# Fitting a helical minibinder to Cmr5

A phenylalanine lies on a helix of Cmr5, its aromatic ring in the company of a leucine, a valine and a scattering of polar and charged side chains. This surface, on the CRISPR type III-B/RAMP module-associated protein Cmr5 from Eubacteriales, was the target for an 89-residue minibinder.

The target sequence: MTETLLNFVEELGSDKNFWTGQGKGKKGGENEKIGSSNIRNMAVLANNADCYEELRLFVEYKIAKGNGWDGKFKGDRIFGHEVLRCMDKIYEMCNRNDREALRNISKFFGYLYWKVYALEKANKPRKTNN

The starting binder: SEAAAREFQRDLQIILDQTRALIQRVNAKIAAVEAGGGGPPKNPELIRYKSKRRIARALLFYVADLDDDPNAYNPDYIVRARAILSALQ

Every structure and effect described here came from computational prediction, with nothing measured in the lab. Each variant was made from the best design so far, and all substitutions were in the binder.

## The second helix and the loop beyond it

The phenylalanine 61 to tyrosine variant, built from the starting design, was predicted to bind neither more nor less strongly. The binder's Phe61 rested against target Leu45, Ala49 and Phe58. Tyrosine kept Leu45 and Phe58 but traded Ala49 for packing and a hydrogen bond with target Glu54. The exchange apparently came out even, and phenylalanine stayed.

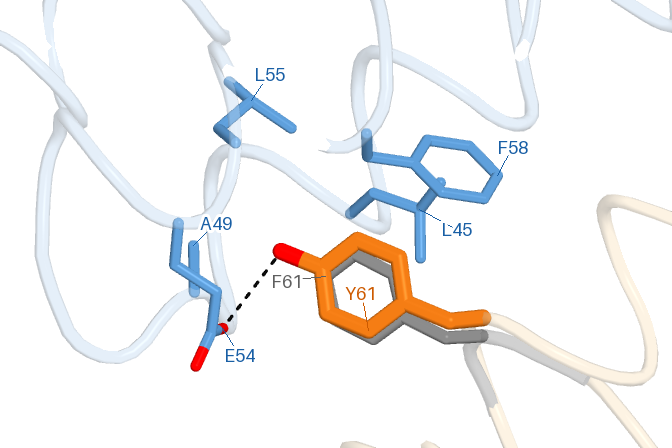
Phenylalanine 61 to tyrosine, with the old side chain in gray, the new one in orange, and target Leu45, Ala49, Glu54, Leu55 and Phe58 in blue. In every panel, a dashed line is a polar contact in that particular model; the text goes by what most predictions agree on, which may be fewer bonds.

With aspartate 69 to glycine, binding was expected to stay level. This loop aspartate had leaned on target Lys65 and formed a salt bridge with it, whereas glycine only grazed target Asn67. The binder's neighboring Asp68 picked up a bridge to Lys65, which may have covered the loss. Asp69 was retained.

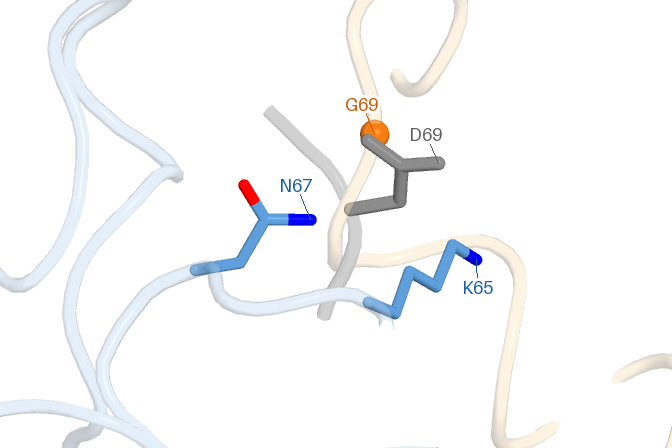
Aspartate 69 to glycine, beside target Lys65 and Asn67.

I'd call alanine 64 to glutamine a loser for predicted binding. Ala64, on the binder's second helix, set its methyl group against target Leu45, and the glutamine could not be placed with confidence. A long polar side chain probably had too little room where the helices met. The starting design remained the best so far.

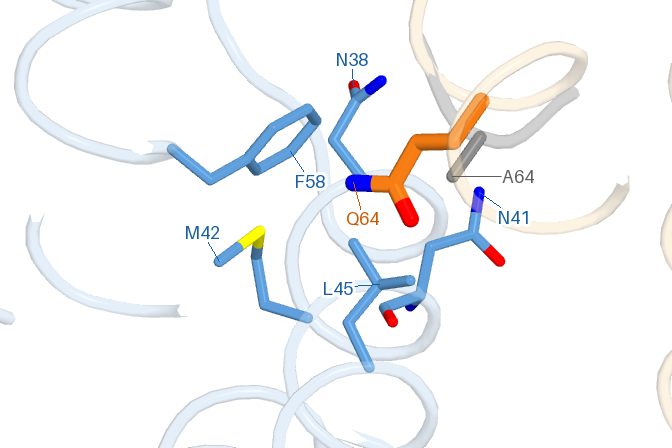
Alanine 64 to glutamine, among target Asn38, Asn41, Met42, Leu45 and Phe58.

The variant combining arginine 57 to lysine with aspartate 67 to isoleucine was predicted to be a far stronger binder. Both positions lay on the second helix. Lysine preserved the arginine's salt bridge to target Asp50, and lay against target Asn48 where arginine had hydrogen bonded to its backbone. At position 67, a hydrogen bond to target Asn41 gave way to a glancing touch.

Those contacts hardly explained so large a gain. Removing a charge that is costly to shield from water may have helped, but neither substitution was tried alone. Both were carried forward.

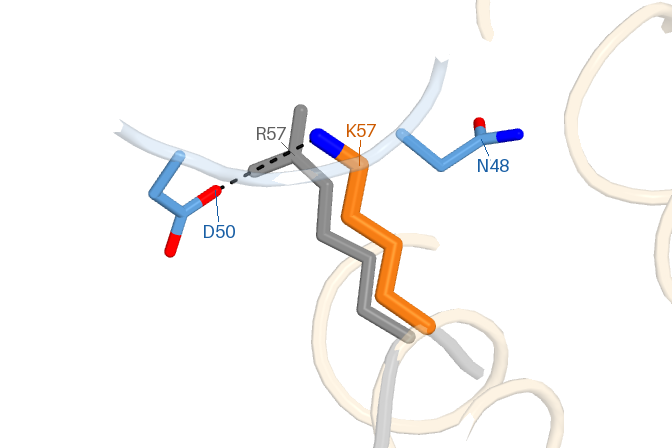
Arginine 57 to lysine, with target Asn48 and Asp50.

After leucine 60 to methionine, binding was expected to decrease relative to the new best design. Either side chain reached from the second helix to target Val44, Leu45 and Asn48, so no lost partner accounted for the drop. Branched leucine may have fitted more snugly, with less flexibility to give up on binding. It kept its place.

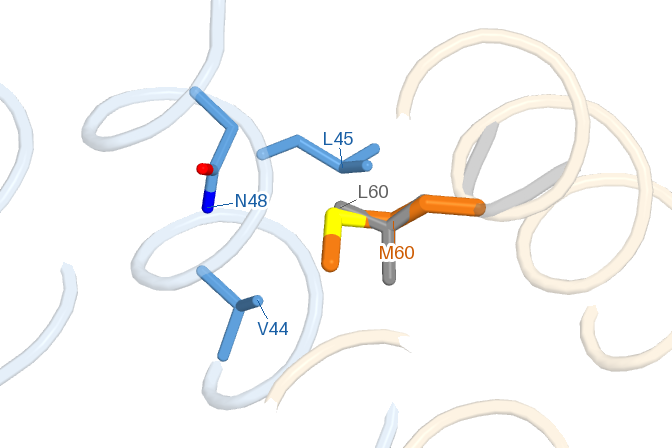
Leucine 60 to methionine, against target Val44, Leu45 and Asn48.

Aspartate 69 to glutamate counted as a loss for modelled binding, and was set aside. The longer acid still bridged to target Lys65 and added a hydrogen bond to target Asn67, but it stopped packing against the lysine, and binder Pro70 came away from Asn67. Since glycine had been tolerated here, extra length disturbing the loop seemed a likelier cause than any strict need for aspartate.

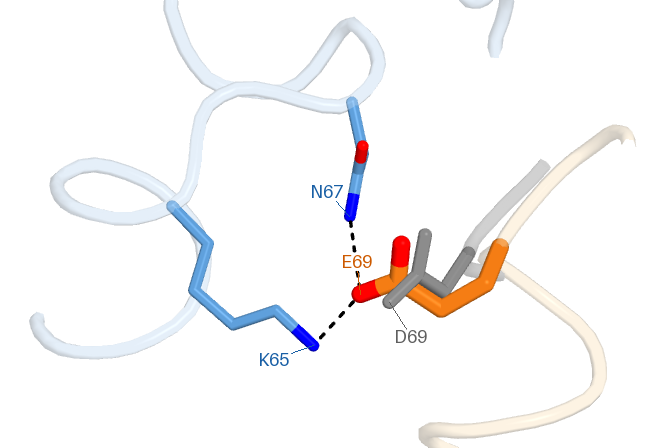
Aspartate 69 to glutamate, near target Lys65 and Asn67.

## The polar rim and the central patch

The asparagine 27 to lysine variant came out as the stronger binder in the prediction and became the best design so far. Asn27, on the binder's first helix, had no lasting partner on the target. Lysine reached far enough to hydrogen bond with target Asn48 and the backbone of Asn47.

The second helix responded too. Binder Arg53 gained a hydrogen bond to the backbone of target Asn48 and a salt bridge with target Asp50, against which binder Lys57 now packed. The benefit may therefore have been partly indirect.

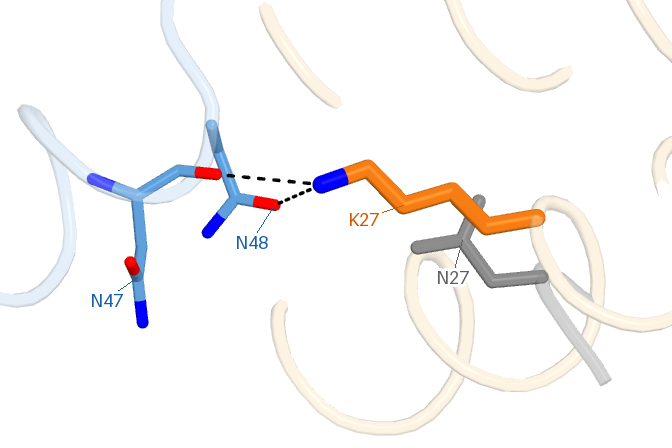
Asparagine 27 to lysine, with target Asn47 and Asn48.

With lysine 57 to glutamate and phenylalanine 61 to tyrosine together, binding was expected to fall sharply. Binder Lys57 had been forming salt bridges with target Asp50 and Glu54, while Phe61 covered the nearby hydrophobic patch. Neither replacement had a reliable modelled position. Tyrosine alone had been neutral in the starting design, so suspicion fell mainly on putting an acid beside the target's acids. The pair was dropped.

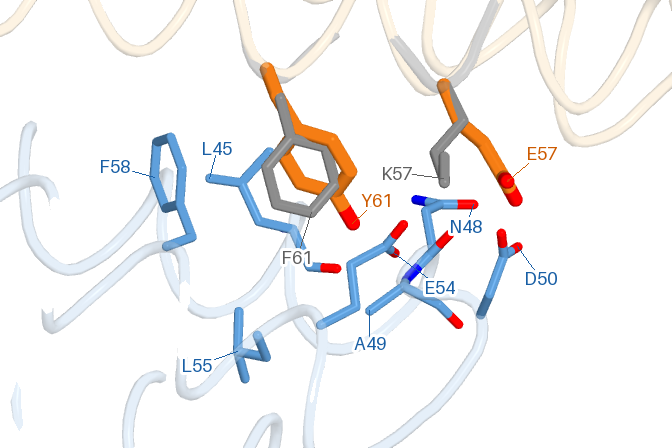
Lysine 57 to glutamate and phenylalanine 61 to tyrosine, laid onto the earlier design's pose near target Leu45, Asp50, Glu54 and Phe58.

I'd call glutamine 13 to leucine neutral for predicted binding. In the best design so far, this first-helix glutamine only brushed target Arg40 and Asn41, and leucine made no consistent contact. Binder Asp68 also slipped off target Asn38. There seemed to be little at stake at position 13, and glutamine stayed.

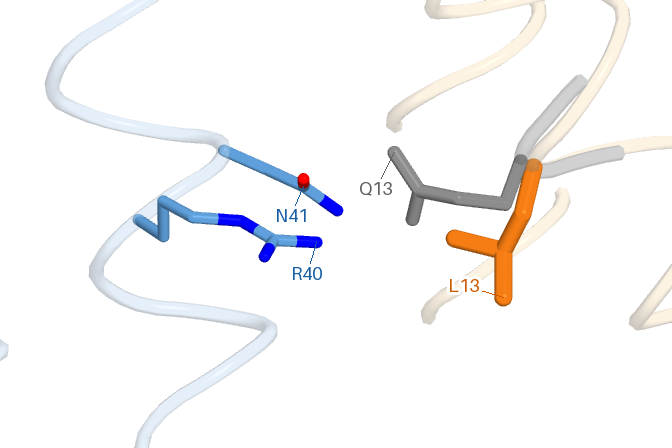
Glutamine 13 to leucine, opposite target Arg40 and Asn41.

The phenylalanine 61 to methionine variant was computed to be a far weaker binder and was discarded. The ring had spanned target Leu45, Ala49 and Phe58, while methionine's placement was uncertain. Set beside the tolerated tyrosine, this suggested that the patch favored a broad, rigid aromatic face over a flexible hydrophobic chain.

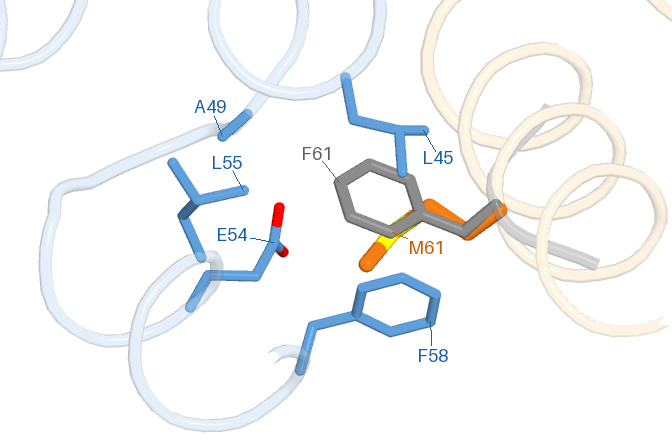
Phenylalanine 61 to methionine, among target Leu45, Ala49, Glu54, Leu55 and Phe58.

## Along the second helix from its far end

With aspartate 68 to glycine, binding was expected to increase, and the substitution was kept. At the end of the second helix, Asp68 had packed against target Asn38 and Lys62, hydrogen bonding to the former and forming a salt bridge with the latter. Glycine merely skimmed these and target Asn67, while binder Asp69 regained its packing against target Lys65. Perhaps glycine let the adjoining loop settle, or the acid's bonds had never repaid the cost of shedding water.

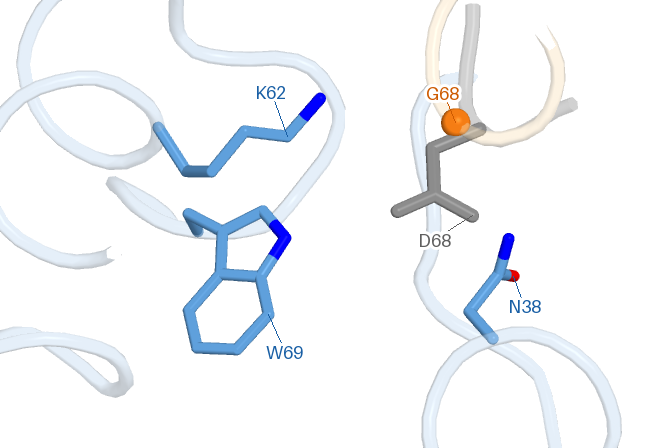
Aspartate 68 to glycine, with target Asn38, Lys62 and Trp69.

Isoleucine 67 to leucine was a draw for predicted binding. Each of these similarly sized hydrophobic residues made only light contact with target Asn38 and Asn41, presumably too little for the position of the branch to matter. Isoleucine remained.

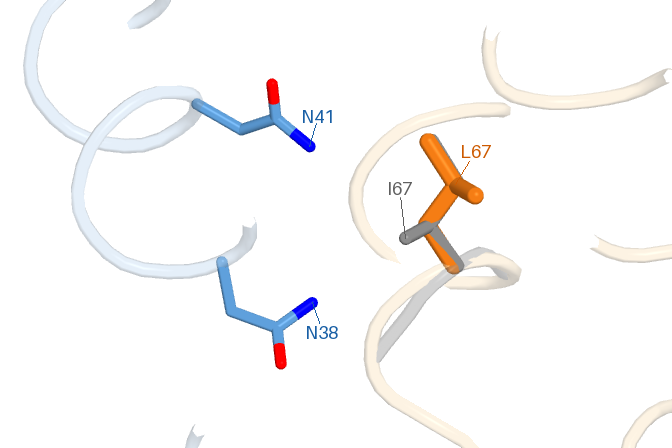
Isoleucine 67 to leucine, beside target Asn38 and Asn41.

The variant pairing leucine 60 to arginine with phenylalanine 61 to tyrosine was modelled as a much weaker binder and went no further. The original residues together covered target Val44, Leu45, Asn48, Ala49 and Phe58, and no trustworthy arrangement emerged for their replacements. Pushing a large charged group onto a mostly nonpolar surface was the likelier problem, although arginine was never tested alone.

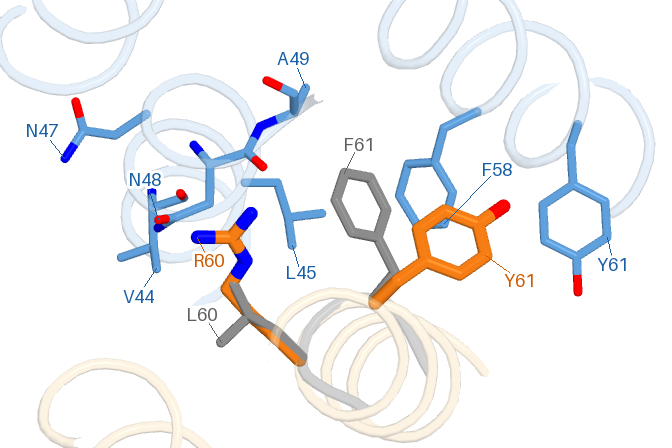
Leucine 60 to arginine and phenylalanine 61 to tyrosine, overlaid on the earlier design's pose with target Val44, Leu45, Asn48, Ala49 and Phe58.

## The first helix and its neighbors

Following arginine 20 to aspartate, binding was expected to rise, giving a new best design so far. The first-helix arginine had rested on target Val44 but held its positive charge close to target Arg40. Aspartate kept the Val44 contact and hydrogen bonded to target Asn48. Binder Gln24 also gained a bond to Asn48, and binder Lys57 packed against target Glu54. Relief from repulsion and the new hydrogen bonding were both plausible contributors.

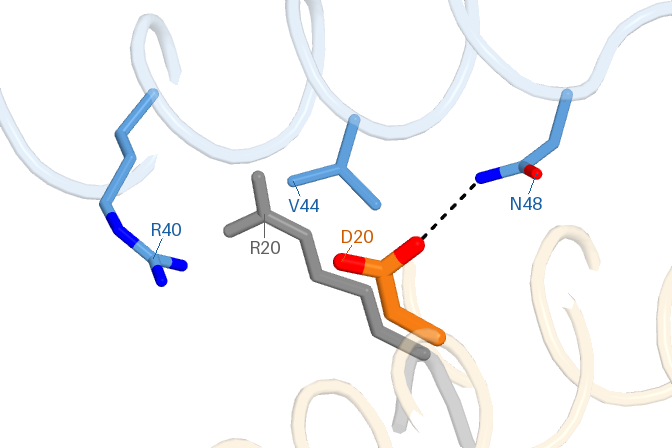
Arginine 20 to aspartate, near target Arg40, Val44 and Asn48.

I'd call glutamate 34 to lysine plus isoleucine 55 to glutamate neutral for computed binding. These positions, on the first and second helices respectively, had no persistent contact with the target before or after. That probably explained why such different chemistry mattered so little. Neither substitution was adopted.

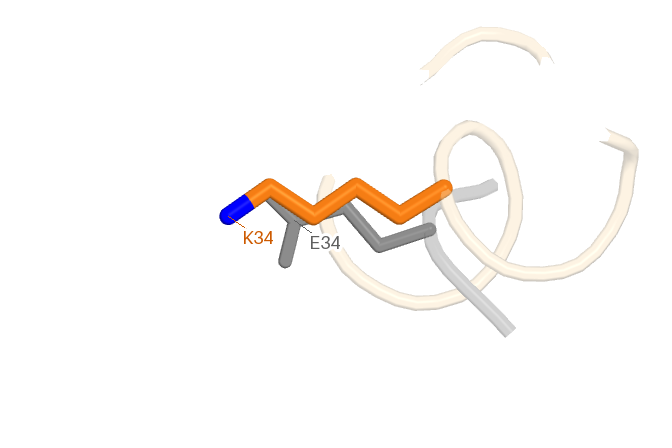
Glutamate 34 to lysine, with no target residue close enough to be drawn.

The leucine 16 to phenylalanine variant was predicted to be neither stronger nor weaker. From the first helix, leucine lay against target Asn41 and Val44. The larger ring also reached target Leu45, but binder Asp65 lost its packing against target Phe58. Gain and loss may have cancelled, and leucine was retained.

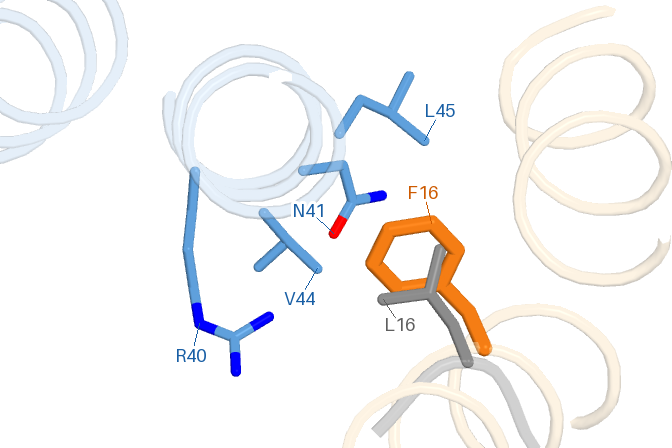
Leucine 16 to phenylalanine, facing target Arg40, Asn41, Val44 and Leu45.

With lysine 27 to isoleucine, binding was expected to hold steady, so lysine stayed. Its hydrogen bond to the backbone of target Asn47 disappeared, and isoleucine found no regular partner. Elsewhere, binder Asp65 gained a backbone hydrogen bond with target Lys62, while binder Lys57 stopped packing against target Glu54. The bond to Asn47 thus looked dispensable, at least in this design.

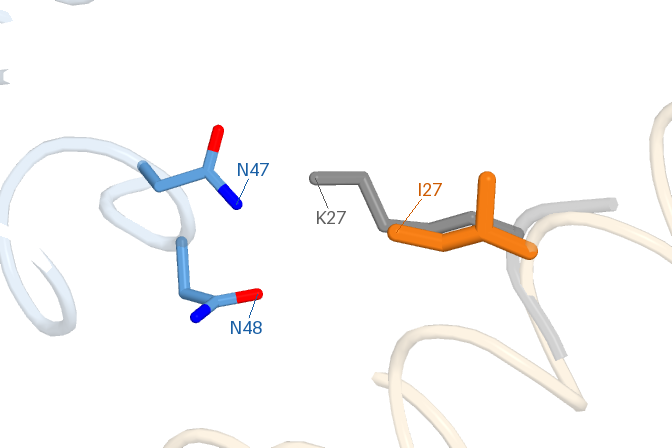
Lysine 27 to isoleucine, beside target Asn47 and Asn48.

Aspartate 20 to asparagine rated as neutral for predicted binding and was not taken up. The amide preserved the packing against target Val44 and the hydrogen bond to target Asn48, though binder Arg53 lost its links to Asn48 and Asp50. The earlier gain at position 20 therefore seemed to come from replacing arginine with a short polar group, with negative charge optional.

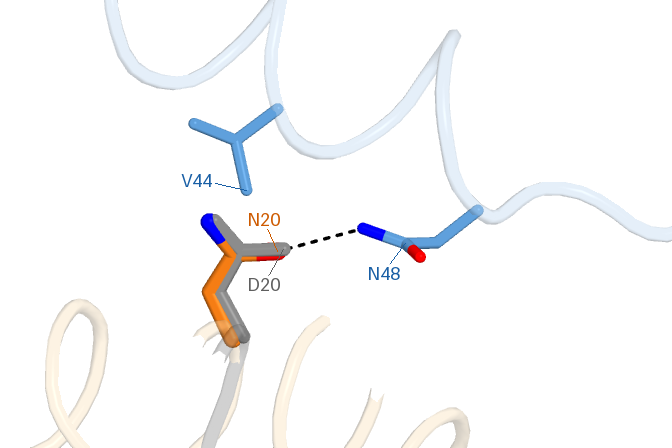
Aspartate 20 to asparagine, with target Val44 and Asn48.

The phenylalanine 61 to methionine variant, rebuilt from the design now carrying Gly68 and Asp20, was predicted to be the weaker binder. This time methionine could be placed, and it touched target Phe58 while missing Leu45 and Ala49. Binder Arg53 also let go of target Asn48 and Asp50, and binder Lys57 came off Asn48. This supported the idea that a ring was needed to span the patch, and phenylalanine stayed.

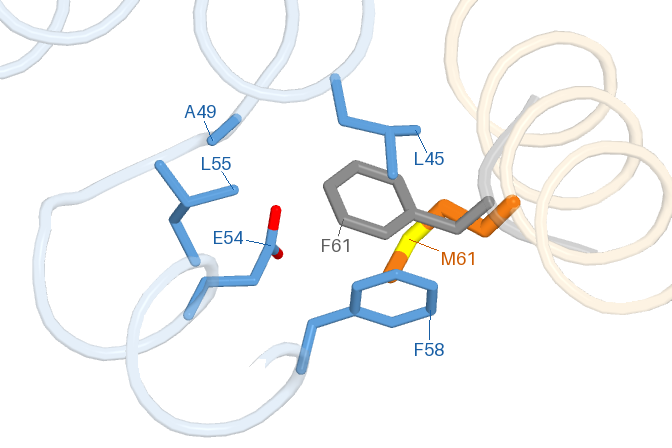
Phenylalanine 61 to methionine, shown with target Leu45, Ala49, Glu54, Leu55 and Phe58.

## The whole interface

The best design overall carried arginine 20 to aspartate, asparagine 27 to lysine, arginine 57 to lysine, aspartate 67 to isoleucine and aspartate 68 to glycine. Its predicted binding ranked far above that of the start, and its interface was modelled with confidence.

The final sequence: SEAAAREFQRDLQIILDQTDALIQRVKAKIAAVEAGGGGPPKNPELIRYKSKRRIAKALLFYVADLIGDPNAYNPDYIVRARAILSALQ

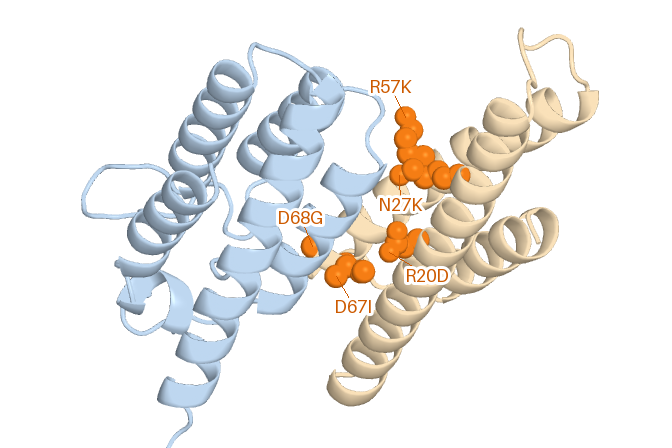
The final complex, with the target in pale blue, the binder in pale orange and the side chains that differ from the start as orange spheres.

The predictions favored a closely fitted hydrophobic center, with binder positions 60, 61 and 64 covering target Val44, Leu45, Ala49 and Phe58. That meant leucine at 60, an aromatic ring at 61 and a small alanine at 64. Methionine at 60 or 61 and glutamine at 64 were choices to avoid, as was, probably, arginine at 60.

Around that center, they favored a positive residue at binder position 57, facing target Asp50 and Glu54, and a short polar residue at 20 that could reach target Asn48 without repelling Arg40. Lysine improved on asparagine at 27, though isoleucine later did as well. Binder Asp65 paired with target Lys62 and Lys65 and hydrogen bonded to target Tyr61, but it was never varied, so its contribution remained untested.

Where the binder's second helix ran into the loop, the predictions favored fewer acids, even at the price of polar contacts. The best-ranked designs had isoleucine or leucine at 67 and glycine at 68, and kept the side chain at 69 shorter than glutamate.